Designing a nanobody against a bacterial MBL fold metallo-hydrolase

The surface this nanobody covers on its target, a bacterial MBL fold metallo-hydrolase, is built mostly of beta strands. It takes in an extended N-terminal segment and a patch of aromatic and aliphatic side chains bordered by loops. None of the binders here was made or tested, so all structures and outcomes are predictions.

Target sequence: MTSQSLPVHEGMIIPFAGHKISVIETPGHSEGGVCFLVDGNLFVGDTLFRHSIGRYDLHGSDGEALFHSIRKKLYKLPDDTKVYPGHEMDTDIGHEKKYNMFVKGKIQ

Starting nanobody: EVQLVESGGGLVQAGGSLRLSCAASGFTFSISPMTWYRQAPGKEREWVAAILSGGITYYADSVKGRFTISRDNSKNTVYLQMNSLKPEDTAVYYCNVGIYSSSRRLTEYWGQGTQVTVSS

This is the structural model for those sequences.
Amino acid sequence: MTSQSLPVHEGMIIPFAGHKISVIETPGHSEGGVCFLVDGNLFVGDTLFRHSIGRYDLHGSDGEALFHSIRKKLYKLPDDTKVYPGHEMDTDIGHEKKYNMFVKGKIQ
Amino acid sequence: EVQLVESGGGLVQAGGSLRLSCAASGFTFSISPMTWYRQAPGKEREWVAAILSGGITYYADSVKGRFTISRDNSKNTVYLQMNSLKPEDTAVYYCNVGIYSSSRRLTEYWGQGTQVTVSS
């Protein structure tokens, strides 16, 4: 098995299948939290879900960082940006800005 | 340990079809981007098709309309259905995965490859 490894950082552009993946650091659920953006599709790992957010009560988690990542970084993307958490229902930035009550601080 | 094992290669006549499989283990398959690459003798390795979580697929122009990438998360397997094969498709085909770790590193892993030979 052959592998290559590279560090990942905010603003990095990764070539992928003739496309470009943009890196957005989104700490909070974990210190190394990151989202990948390609062609209006945002792969968010455990940061943002439809009507929910990632856990921040684990070792290495930081709730203030998580809310900052979502509000100040992900919510700045175009409303039609599709959001893919992997195993959960997809969503989009516009929908989450309007209806995600965990980010608004109304549900803990 | 990450492992990728390709299978399904072989010799086929031009115009024929083959289906490649890549069995994966050692990582969270359903969220990982998977890519097929190929390398012909004397040429650089090139990407062929990619599939992301959410079902997003990309194809190189040379294979669009002929090849289809798919994945089966229940079997941890990605497939490449190759139709209307041409001699120019002759190559070793490699499966690739990119894995992001909490140590802030993206690591690519490669299988050992499966040979596809298309005869005229």

Numbering runs sequentially along each chain, without an antibody scheme. At the start, the binder's CDR2 lies over target Phe16 and Phe43, while CDR3 and the adjoining framework pair with the backbone of the target's N-terminal segment. Each trial mutates the baseline, the best design so far.

What comes of changing arginine 105 to leucine in CDR3? The design ranks far lower. Arg105 hydrogen-bonds to the side chain and backbone of target Ser5 and rests against Leu6 and Pro7. A leucine side chain cannot form those bonds, which may be why no reliable binding arrangement is predicted.

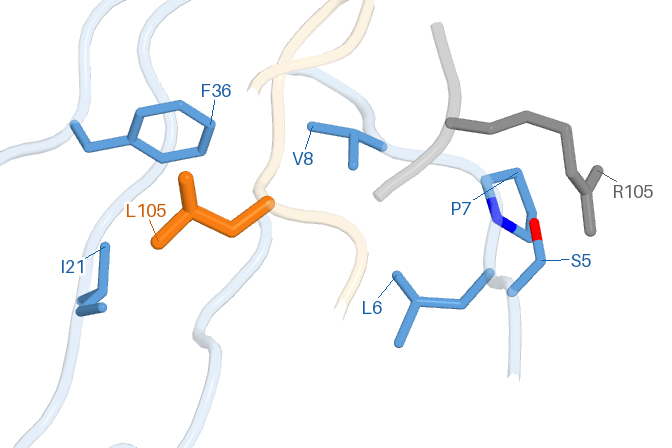
Arginine 105 to leucine, overlaid on the baseline pose near target Ser5, Leu6 and Pro7, with the old side chain gray, the new one orange and target residues blue. Here and below, any dashes link polar atoms that lie close in one sampled model; the text goes by what most predictions agree on, which may be fewer bonds.

How does leucine 52 to glutamate fare in CDR2? It ranks far lower, with no dependable model of the complex. Leu52 sits against target Phe16 and Phe43, and burying a negative charge beside these rings is probably costly.

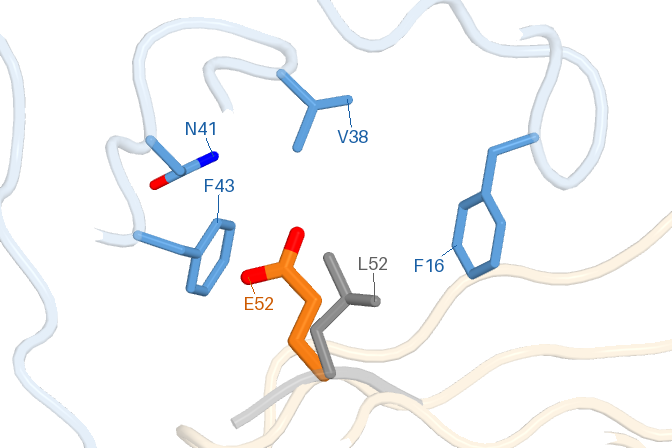
Leucine 52 to glutamate, overlaid on the baseline pose near target Phe16 and Phe43.

What about threonine 28 to isoleucine in CDR1? The rank is about the same, and the baseline stays. Neither residue touches the target consistently, and the loss of a contact between binder Tyr109 and target Met1 appears to matter little.

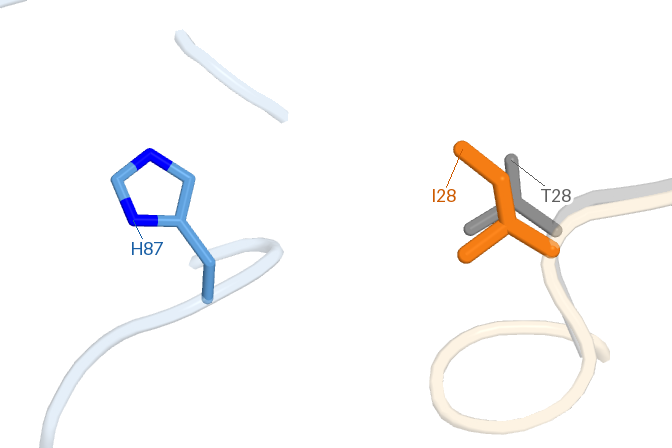
Threonine 28 to isoleucine, shown with target His87.

What if the binder takes threonine 35 to glycine, leucine 52 to proline, tyrosine 58 to phenylalanine and tyrosine 100 to glutamine together? This variant ranks far lower and cannot be placed with confidence. In the baseline, Thr35 grazes target Phe16, Leu52 covers Phe16 and Phe43, Tyr58 hydrogen-bonds to Asp39, and Tyr100 meets Val8, Val34 and Phe36. Losing nonpolar surface and a hydrogen-bonding hydroxyl could both hurt, but no single mutation can be blamed.

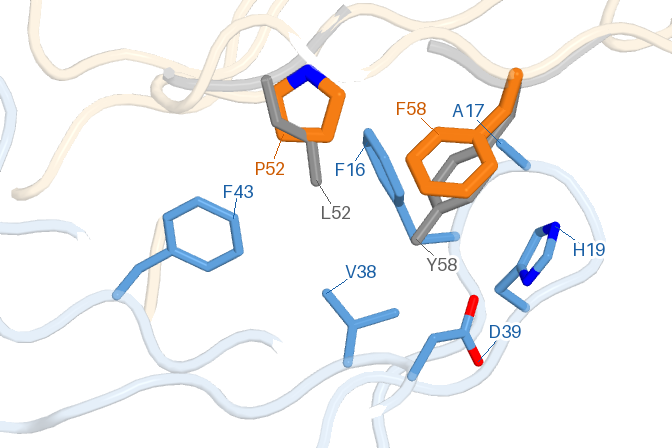
Tyrosine 58 to phenylalanine and leucine 52 to proline, overlaid on the baseline pose near target Phe16, Asp39 and Phe43.

What happens with tyrosine 100 to phenylalanine alone? The design ranks higher and becomes the baseline. This CDR3 residue gives up a hydrogen bond to the backbone of target Gly32, keeps Val8, Val34 and Phe36, and adds Ile14. Binder Pro33 also gains target Phe36, and binder Arg104 gains packing against target Glu25 and Val34. Without its hydroxyl, the ring may settle more comfortably among nonpolar neighbors.

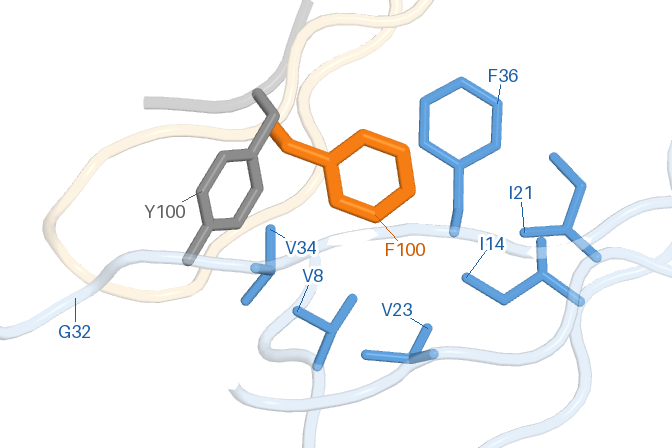
Tyrosine 100 to phenylalanine, among target Val8, Ile14, Val34 and Phe36.

Where does alanine 50 to tryptophan leave the design? It ranks far lower, and its placement becomes uncertain. The methyl group of Ala50 in CDR2 already reaches target Phe16, so there is probably no room for an indole ring.

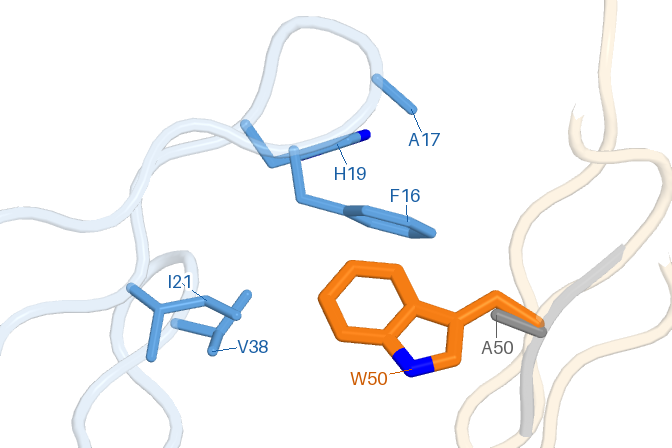
Alanine 50 to tryptophan, near target Phe16, Ala17 and His19.

How does CDR2 respond to isoleucine 56 to proline? The variant ranks far lower. Ile56 lies against target Asn41, Phe43 and Tyr84, whereas proline holds none of them steadily. Binder Tyr58 also loses target Ala17 and Val38, and binder Pro33 loses Phe36, suggesting that the short, constrained residue disturbs more than its own site.

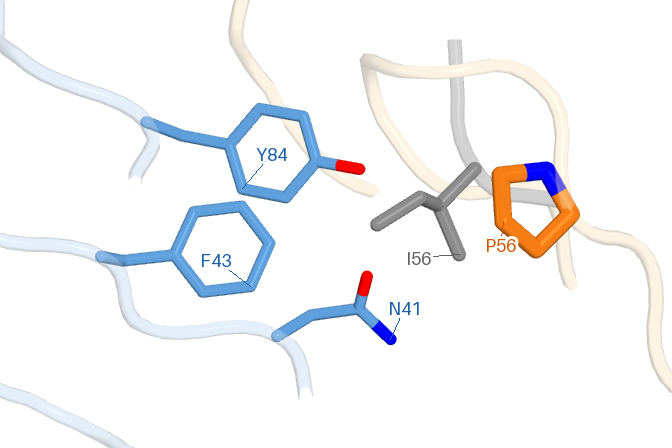
Isoleucine 56 to proline, beside target Asn41, Phe43 and Tyr84.

And isoleucine 56 to tyrosine? It too ranks far lower, this time without a trustworthy pose. Taken with the proline result, this suggests that the surface around target Asn41, Phe43 and Tyr84 suits a medium-sized, branched side chain.

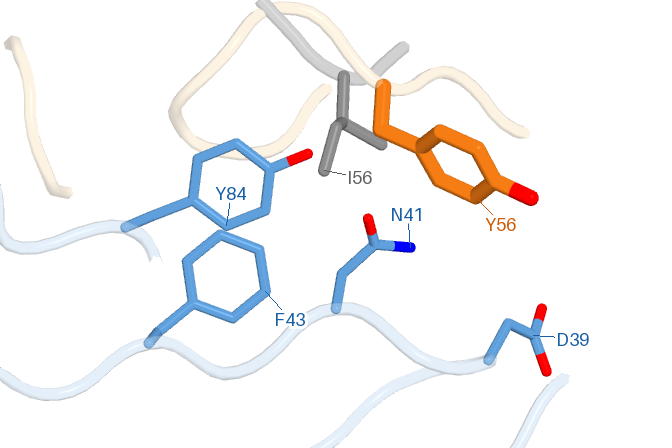
Isoleucine 56 to tyrosine, beside target Asp39, Asn41, Phe43 and Tyr84.

What does glycine 54 to serine do in the same loop? The design ranks lower. Gly54 only brushes target Tyr84, while serine makes fuller contact with Tyr84 and Phe43. However, binder Ile56 loses target Phe43, Tyr58 loses Val38, and Pro33 loses Phe36. The local gain seems to come at the expense of the wider fit.

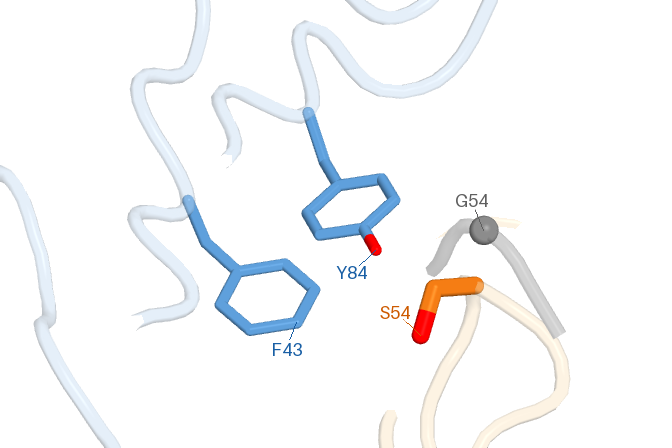
Glycine 54 to serine, next to target Phe43 and Tyr84.

What follows from glutamate 108 to proline in CDR3? The variant ranks far lower, and no convincing complex emerges. Glu108 forms a backbone-to-backbone hydrogen bond with target Gln4. Proline lacks an amide hydrogen and restricts the chain's shape, so it likely disrupts the strand pairing.

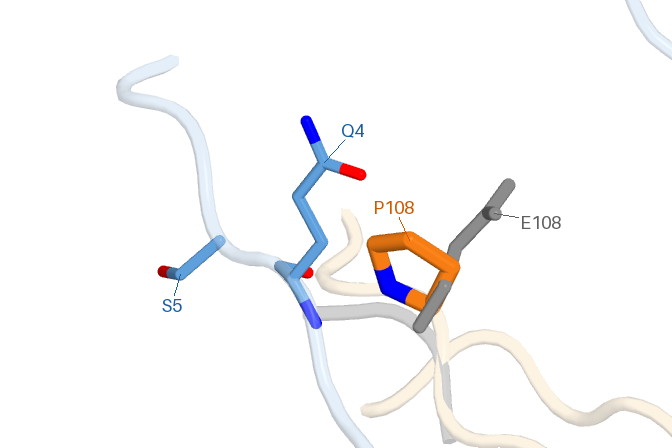
Glutamate 108 to proline, overlaid on the baseline pose near target Gln4 and Ser5.

How does the binder fare with leucine 52 to isoleucine, tyrosine 58 to phenylalanine, phenylalanine 100 to leucine and serine 102 to leucine? The combination ranks far lower. Ile52 retains target Phe16 and Phe43, but Phe58 loses Val38 and the hydrogen bond to Asp39. Leu100 no longer reaches target Val8 or Ile14, and Leu102 merely skims Gly32, where serine had a backbone hydrogen bond. Binder Pro33, Arg105 and Leu106 also lose packing against target Phe36, Leu6 and Ile14, respectively. Mostly conservative swaps can apparently add up, though their individual shares are unknown.

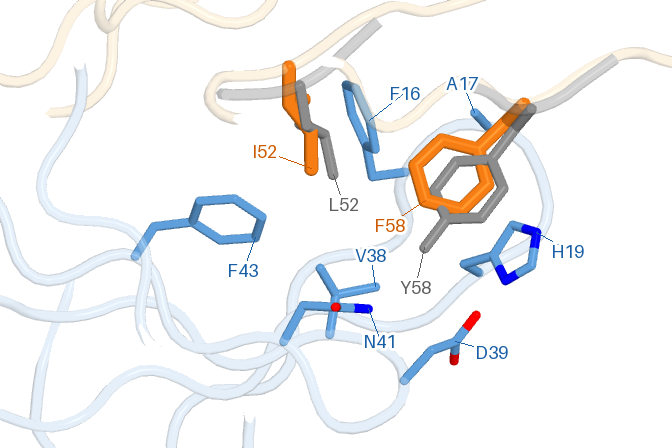
Tyrosine 58 to phenylalanine and leucine 52 to isoleucine, near target Phe16, Val38, Asp39 and Phe43.

What is the effect of glycine 98 to leucine in CDR3? It ranks higher, and Leu98 joins Phe100 in the baseline. Glycine makes no lasting contact, whereas leucine reaches target Phe16. It plausibly fills a gap beside that ring, outweighing the contact lost between binder Ile56 and target Phe43.

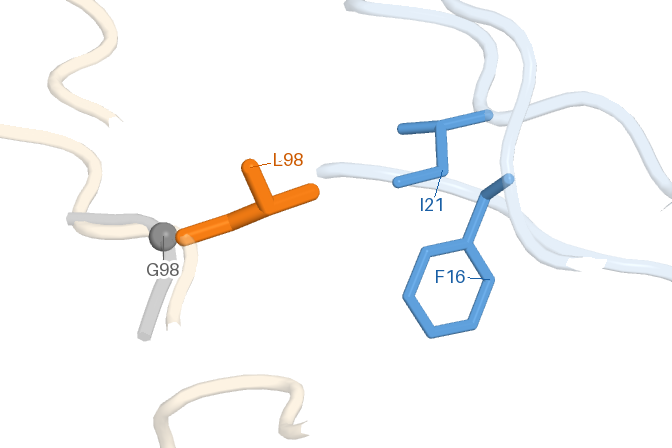
Glycine 98 to leucine, near target Phe16 and Ile21.

What of leucine 52 to serine, serine 53 to arginine, glycine 54 to aspartate and glutamate 108 to glycine, all at once? This binder ranks far lower, with its position on the target unresolved. In the baseline, Leu52 contacts target Phe16, Val38 and Phe43, Ser53 meets Phe43, and Gly54 lightly touches Tyr84. Polar and charged replacements probably suit that patch poorly, and glycine may loosen the strand paired with target Gln4, but the trial cannot separate these effects.

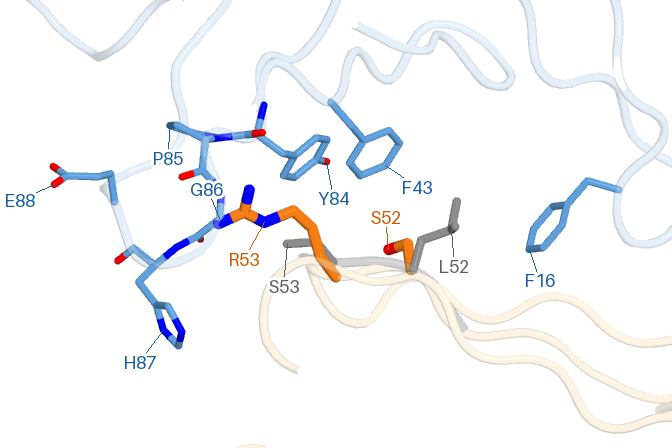
Serine 53 to arginine and leucine 52 to serine, overlaid on the baseline pose near target Phe16, Phe43 and Tyr84.

How does serine 103 to alanine compare? It ranks about level with the baseline and is not kept. Although this position is in CDR3, neither side chain has a steady partner on the target.

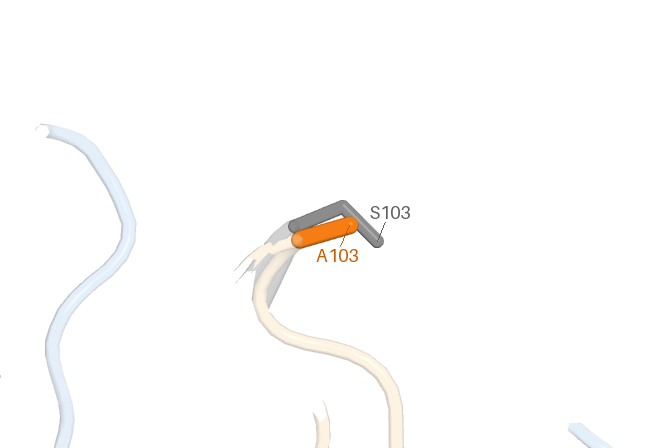
Serine 103 to alanine, with no target residue close enough to draw.

What does glutamate 108 to glutamine bring? The rank hardly moves, so the baseline stands. Gln108 keeps the backbone bond to target Gln4, and both it and binder Trp110 add hydrogen bonds to that residue. Meanwhile binder Pro33, Ser53 and Phe100 lose target Phe36, Phe43 and Val34, respectively, so gains and losses may cancel.

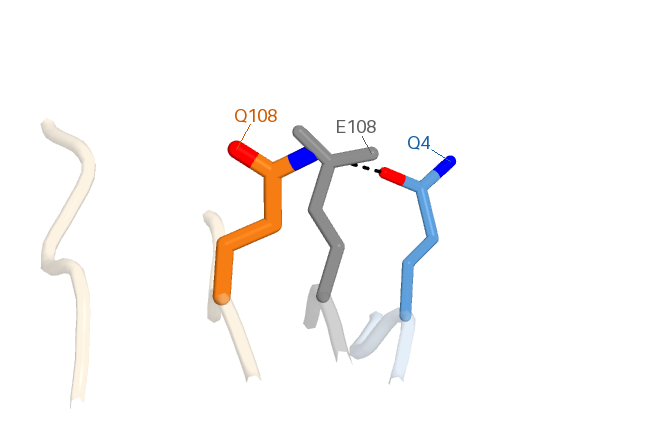
Glutamate 108 to glutamine, beside target Gln4.

What happens when serine 30 to proline and proline 33 to glycine in CDR1 accompany serine 101 to glycine and glutamate 108 to leucine in CDR3? The design ranks higher, and all four mutations are kept. Pro30 rests on target His87, which serine only grazed, while Gly33 gives up Phe16 and Phe36. Binder position 101 stays in faint contact, and Leu108 preserves the backbone bond to target Gln4.

Elsewhere, binder Arg104 gains contact with target Val8 and a backbone bond to Gly32, and binder Phe100 trades Ile14 for Phe43. Binder Ile31 and Ser53 lose target Gly86 and Phe43, respectively. With so much rearranged, the credit belongs to the set as a whole.

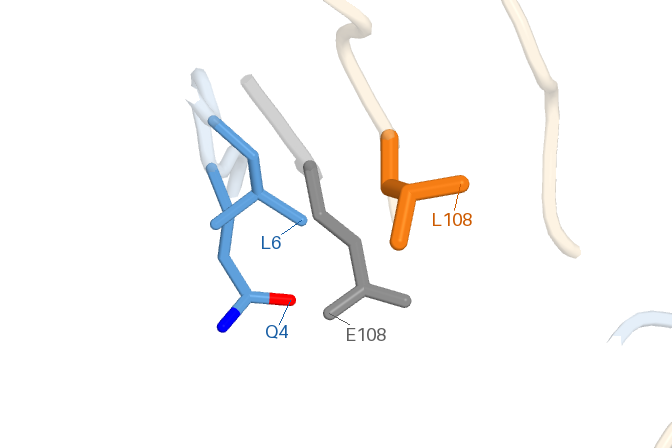
Glutamate 108 to leucine, near target Gln4 and Leu6.

That design is the best overall and ranks far higher than the start, with a confidently predicted interface. It carries Pro30, Gly33, Leu98, Phe100, Gly101 and Leu108.

Final nanobody: EVQLVESGGGLVQAGGSLRLSCAASGFTFPISGMTWYRQAPGKEREWVAAILSGGITYYADSVKGRFTISRDNSKNTVYLQMNSLKPEDTAVYYCNVLIFGSSRRLTLYWGQGTQVTVSS

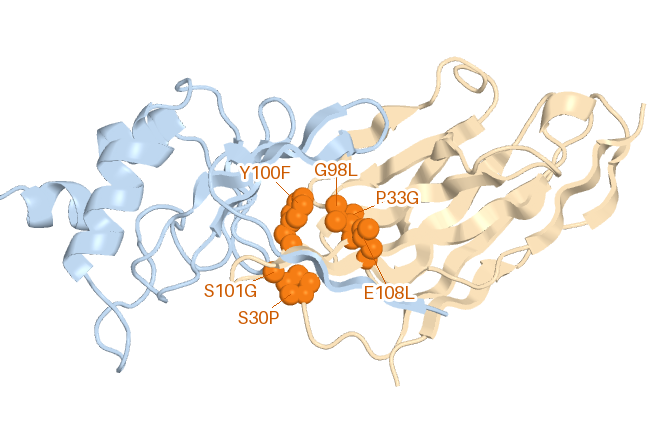
The final complex, with the target pale blue, the binder pale orange and side chains that differ from the start as orange spheres.

For this target, the predictions favor a binder that combines strand pairing with closely fitted nonpolar packing. Binder positions 104, 106, 108 and 110 bond through their backbones to target Val8, Leu6, Gln4 and Thr2. Position 108 keeps its bond as glutamate, glutamine or leucine, while position 105 does better with arginine, which hydrogen-bonds to target Ser5, than with leucine.

Around target Phe16, Phe36 and Phe43, the favored binder has a small Ala50, aliphatic Leu52, Ile56 and Leu98, and aromatic Phe100, with Tyr58 offering its hydroxyl to target Asp39. The predictions argue against charge at binder position 52, large rings at 50 or 56, proline at 56 or 108, and serine in place of Gly54.